Scientist: The target is a cyclophilin TM1367-like domain-containing protein from Actinomycetes.

Target sequence: MAKIVITGDRLTVELTAWEKTKAVHGDVTVPLGSVSEVAVVDHPLDAAKGLRAPGTSVPGVTKAGTWISGGERRFVLASRGERAVRITLTGGSHGNFDELVVAVEDPEARAAEIRTAAGR

Starting minibinder: SELEEEFKIFLEFENDDGEIVKIEFSLRVLQLDGKEIADVRTPQGTYRSELKEFLDDFRSFIELLRENGVPVKVKLAKFDDEFEEEVELQ

Folding the sequences together gives this model.
Amino acid sequence: MAKIVITGDRLTVELTAWEKTKAVHGDVTVPLGSVSEVAVVDHPLDAAKGLRAPGTSVPGVTKAGTWISGGERRFVLASRGERAVRITLTGGSHGNFDELVVAVEDPEARAAEIRTAAGR
Amino acid sequence: SELEEEFKIFLEFENDDGEIVKIEFSLRVLQLDGKEIADVRTPQGTYRSELKEFLDDFRSFIELLRENGVPVKVKLAKFDDEFEEEVELQ
Repeated sequence: MAKIVITGDRLTVELTAWEKTKAVHGDVTVPLGSVSEVAVVDHPLDAAKGLRAPGTSVPGVTKAGTWISGGERRFVLASRGERAVRITLTGGSHGNFDELVVAVEDPEARAAEIRTAAGR
Repeated sequence: SELEEEFKIFLEFENDDGEIVKIEFSLRVLQLDGKEIADVRTPQGTYRSELKEFLDDFRSFIELLRENGVPVKVKLAKFDDEFEEEVELQ
């Protein structure tokens, strides 16, 4: 399961080796100051809309990778029955994510940690 | 004698749109600092994690697909210069 790591002024979504393989993506690091909102979502697979970059997509079951819809770029990593943190990011530009939707252990606790670290 | 084994793993399943998803990687088991490390090699890069974590993640993924009625083929081949031996994992 992915882990949220906060170091200095950065937030990193650490992926396991299998998660990187199926998502065709490495760890995701963003400036902590770019975090505008953090929520816990019950249906994280719904975030995977639009054009899909290389990755894994089994609708209704599991999604790992990058989706582009409405000019927004989202990283989605979740499976059926998992709750996730949704991290909304400001200042997105070329190749940067606007949103991260990632299944984690204890998503309520992780969301609170991110909010506190980001001053939200 | 062999110092290290490398396995090639092929994973194939069909998503709802009829797209065949194919994932291929090599797995090498390394001994580092008293721990078994999965060294996973893909076209996009090489990734490492504890072997138990990788195997648990991989097995759980296969189980998830099968529990949701998604047929999945998993093949393991022992990688060497002249012979590839294919073993189907269930």

Colleague: All the structures here, and the effects of every mutation, are computed predictions rather than measurements.

Scientist: What does F61M, in the binder's helix, do?

Colleague: It underperforms the starting design, our baseline, in silico. F61 lies against the target's W18, K22 and T56, whereas methionine keeps only W18, and some polar contacts elsewhere vanish too. A broad ring probably spans this patch better than a thin, flexible chain.

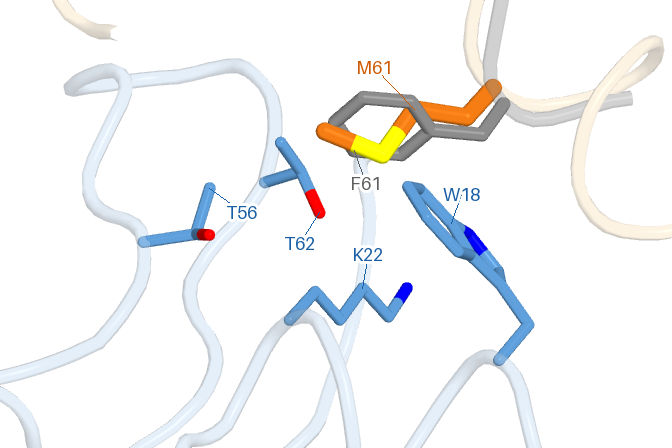
F61M beside target W18, K22, T56 and T62, with the old side chain gray, the new one orange and target residues blue. Each close-up shows one of several predicted models, with close polar atoms joined by dashes; the description keeps to bonds found in a majority of the models.

Scientist: And Q44F, in a binder loop?

Colleague: That also underperforms. Both side chains touch target V24, so the ring finds no new partner, while binder V40 loses target A17. Extra hydrophobic bulk seems to offer little here.

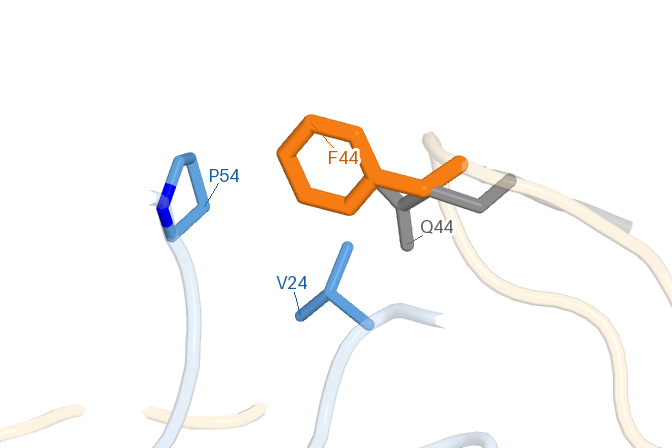
Q44F with target V24 and P54.

Scientist: What about L65Y, in the helix?

Colleague: It underperforms by a wide margin. L65 rests on target V58, but with tyrosine the binder cannot be placed reliably, so there are no new contacts to interpret. The larger, polar-tipped ring may not fit a space suited to leucine.

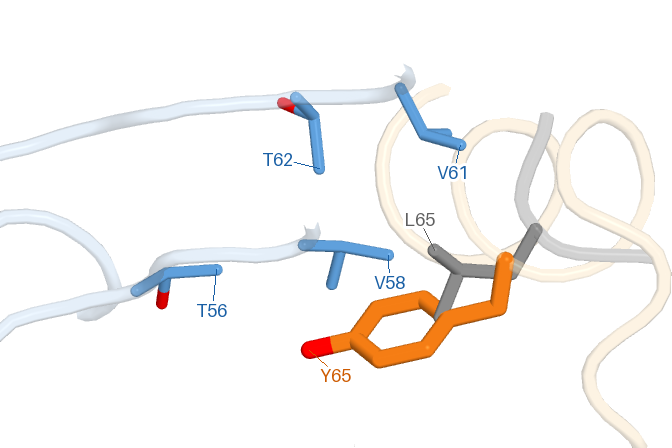
L65Y laid onto the earlier design's pose, with target T56, V58, V61 and T62.

Scientist: How does S49T, on the fourth strand, fare?

Colleague: It comes out about level, so the baseline stays. Serine only grazes target A17, and threonine's added methyl group makes fuller contact. Other contacts come and go across the interface, with no evident net benefit.

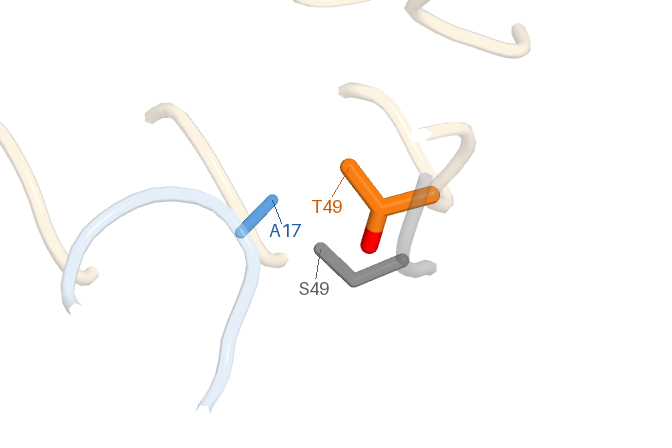
S49T next to target A17.

Scientist: What happens with L64Y, in the helix?

Colleague: This candidate underperforms badly. Leucine sits against target V61 and T62. Tyrosine keeps V61, trades T62 for S79, and hydrogen-bonds to the backbone of V61 and R80. Meanwhile the binder loses packing at target T16 and A17, so accommodating the ring may cost more than its hydrogen bonds return.

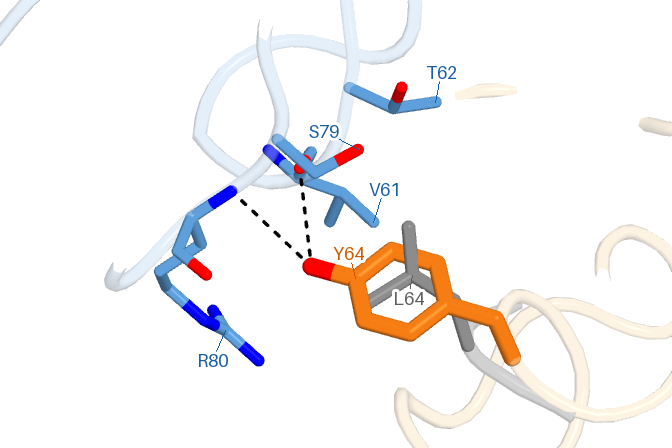
L64Y among target V61, T62, S79 and R80.

Scientist: Suppose the binder takes E19Y on the second strand and N68W in the helix?

Colleague: The pair underperforms. Binder E19 forms a salt bridge with target R52, while tyrosine finds no lasting partner. Tryptophan at 68 lies against target V61 and R80 but gives up asparagine's hydrogen bond to R80. Either polar loss could matter, and this candidate cannot separate them.

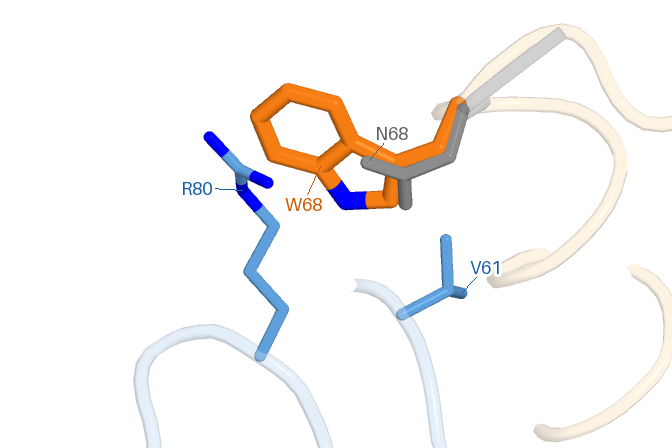
N68W with target V61 and R80.

Scientist: What does F58M, in the helix, do?

Colleague: It outperforms the starting design in silico and becomes the baseline. Methionine touches target W18, as phenylalanine does. Binder F25 gains target T21, while a few contacts elsewhere drop away. A flexible chain may settle more easily among the rings surrounding W18, though the contacts alone don't explain the gain.

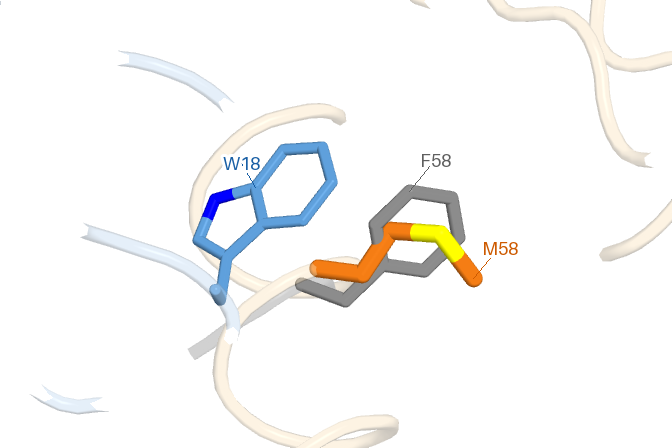
F58M beside target W18.

Scientist: And E36P, on the third strand, together with N68Y?

Colleague: The result is essentially unchanged, and neither is kept. Position 36 has no stable contact with the target either way. Y68 leans on target V61 and R80 without asparagine's hydrogen bond, and binder D57 loses its hydrogen bond to target T16. Neither bond looks indispensable in this setting.

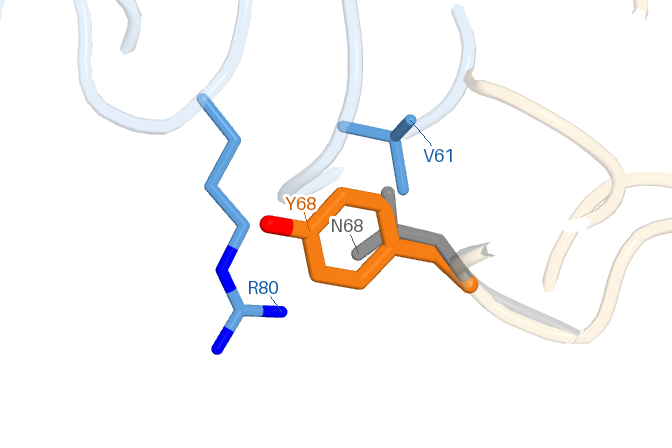
N68Y with target V61 and R80.

Scientist: What if N68Y comes with L64K?

Colleague: That combination underperforms the baseline. Y68 again meets target V61 and R80, while lysine leaves leucine's partner V61 to touch S79 and hydrogen-bond to the R80 backbone. Lost hydrophobic contact at 64 is a plausible cause, but L64K isn't tested alone.

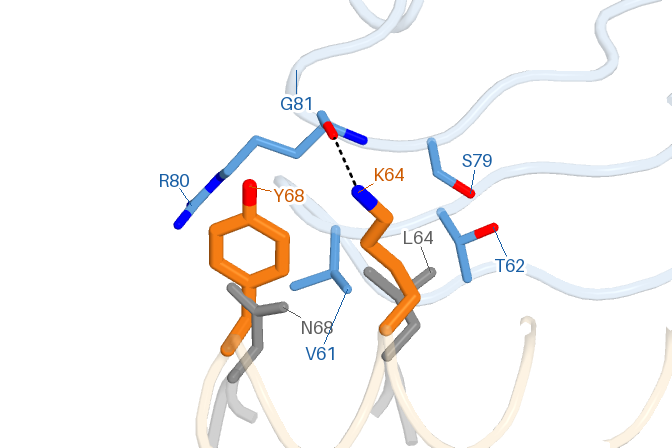
L64K and N68Y with target V61, T62, S79, R80 and G81.

Scientist: How about F61I?

Colleague: It underperforms severely. The baseline's ring reaches target W18, K22 and T56, whereas the isoleucine candidate has no dependable predicted arrangement on the target. Isoleucine is shorter and branches near the backbone, so it probably cannot cover the same surface.

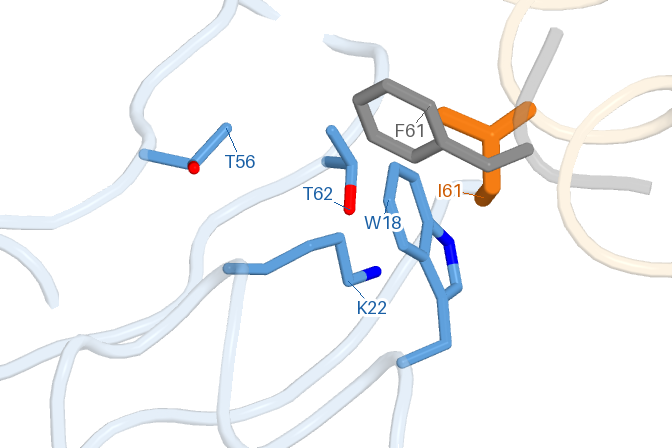
F61I with target W18, K22, T56 and T62.

Scientist: What comes of V21D, on the second strand, with D57G in the helix?

Colleague: Together they outperform the baseline, and both are carried forward alongside F58M. Binder V21 has no consistent partner, but aspartate there forms a salt bridge with target R52. At 57, aspartate's hydrogen bond to target T16 and packing against W18 give way to a hydrogen bond from glycine's backbone to W18. Binder D16 also gains a hydrogen bond to target S57.

Glycine may let W18 approach the helix, and it removes a negative charge that sits near the target's E19 in the starting design. Still, neither mutation can be credited separately.

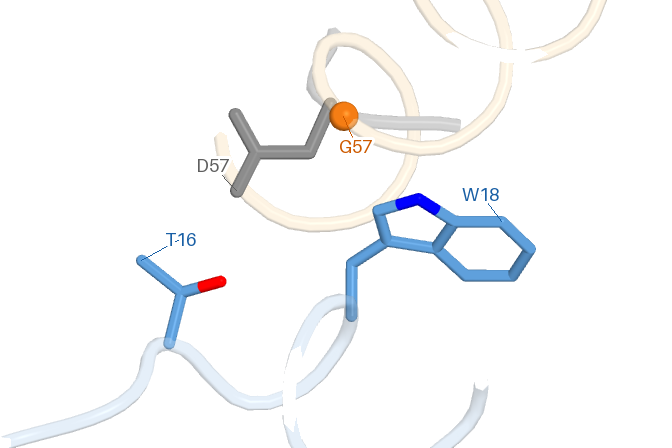
D57G beside target T16 and W18.

Scientist: What does S49T do on this baseline?

Colleague: It makes no appreciable difference and is left out. Threonine again touches target A17 more fully than serine, but binder Y47 loses that same residue, so one contact may simply replace another.

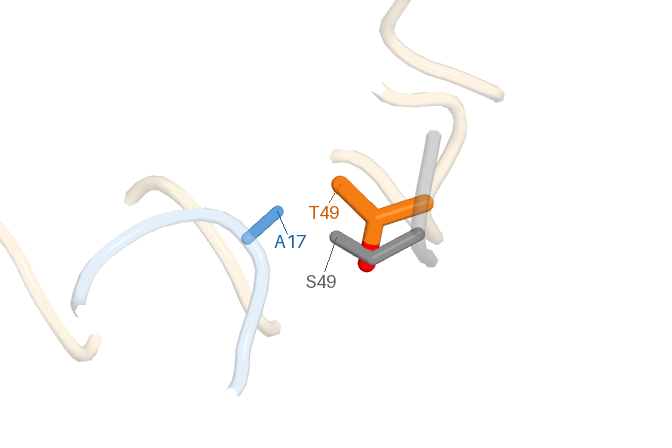
S49T with target A17.

Scientist: And N15D on the first strand, plus Y47T on the fourth?

Colleague: This candidate underperforms. Binder N15 only brushes target S57 and P59, while aspartate forms a salt bridge with R52. However, Y47 covers target A17 and K20, and threonine hardly reaches even A17. Binder I23 and F25 also lose contacts with the target's helix. The lost packing may outweigh the bridge and other new contacts, though the two mutations' effects are entangled.

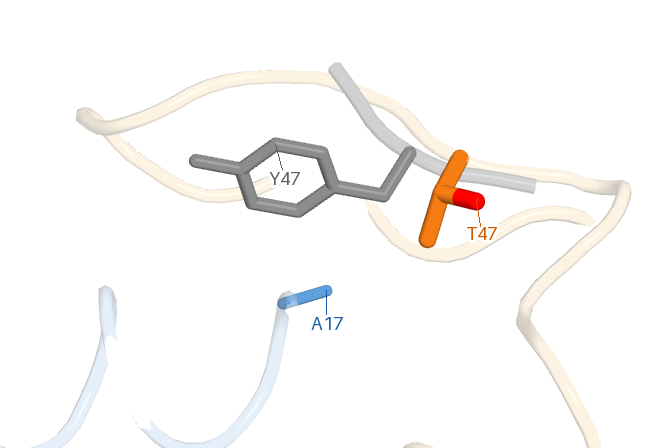
Y47T near target A17, with the old binder laid onto the new pose.

Scientist: What about Q44A with L64K?

Colleague: They roughly match the baseline, which stays as it is. Alanine still touches target V24, suggesting that position 44 needs little bulk. Lysine exchanges leucine's contacts with target V61 and T62 for a hydrogen bond to the R80 backbone. So L64K can be tolerated, and its effect may depend on the accompanying mutation or the baseline.

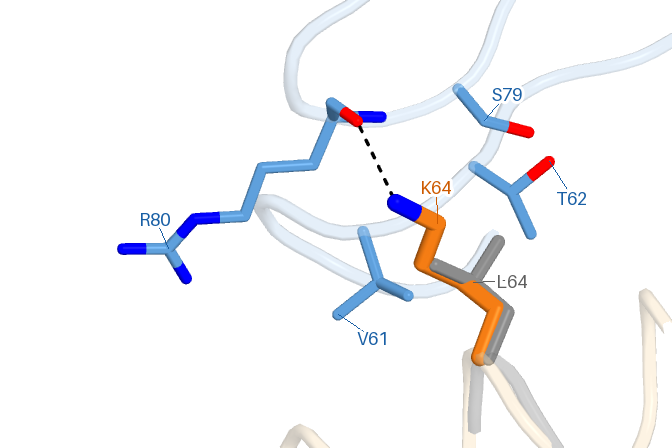
L64K with target V61, T62, S79 and R80.

Scientist: How does F61I fare on the current baseline?

Colleague: Again it underperforms by a large margin. F61 now contacts target W18, T56 and T62, and isoleucine keeps W18 and T62 but misses T56. Binder F13 also loses T56, although I23 picks it up, and binder L64 loses T62. This supports the idea that the ring's reach holds the central packing together.

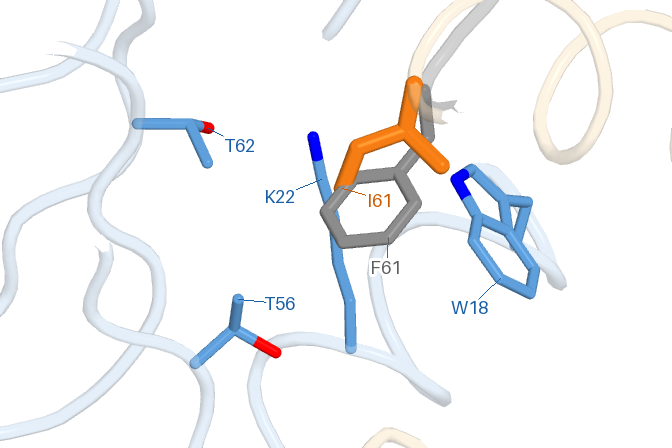
F61I among target W18, K22, T56 and T62.

Scientist: And Q31L, on the second strand?

Colleague: It performs about the same and isn't adopted. Neither glutamine nor leucine engages the target steadily, which probably explains the indifference.

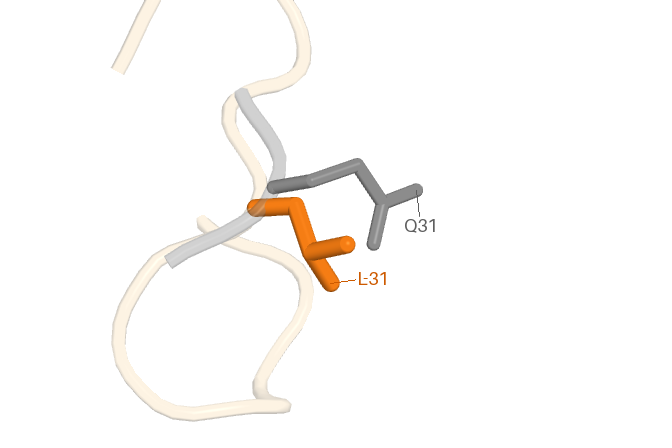
Q31L, with no target residue close enough to be drawn.

Scientist: Which design is best overall?

Colleague: The one carrying V21D, D57G and F58M. It far outperforms the start in silico, and its interface is predicted with confidence.

Final sequence: SELEEEFKIFLEFENDDGEIDKIEFSLRVLQLDGKEIADVRTPQGTYRSELKEFLDGMRSFIELLRENGVPVKVKLAKFDDEFEEEVELQ

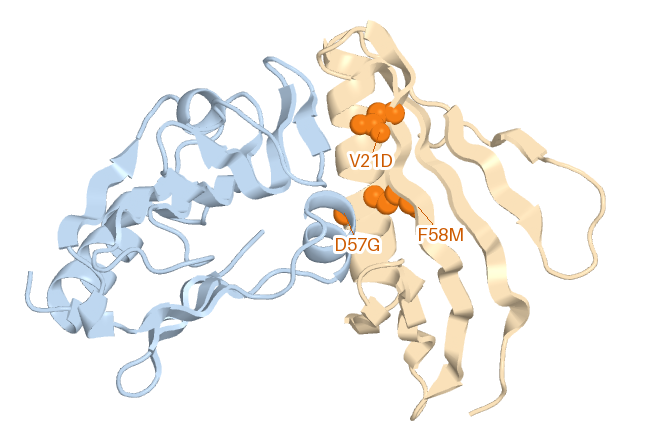
The whole final complex, with the target pale blue, the binder pale orange and side chains that differ from the start as orange spheres.

Scientist: So what does this target want from a binder?

Colleague: The predictions favor a hydrophobic cradle for target W18, built from binder L11, I23, F25, F54, M58 and F61. Shape matters at each position: methionine is preferred to phenylalanine at 58, yet at 61 phenylalanine, which also reaches target T56, beats methionine and far surpasses isoleucine.

Next to that, the target's V58, V61 and T62 suit the binder's leucines at 64 and 65, with F13 and V70 also covering V58. Binder Y47 seems worth retaining against target A17 and K20, although its replacement is only tested in a pair.

Among polar contacts, the predictions favor aspartate at binder 21, facing target R52, together with glycine at 57, whose backbone bonds to W18. Binder D16 and N68 add hydrogen bonds to target S57 and R80, though the latter appears dispensable.

They argue against losing the ring at binder 61, placing tyrosine at 64 or 65, or putting phenylalanine at 44. A new hydrogen bond or salt bridge is no assurance of better predicted binding when existing packing is lost along the way.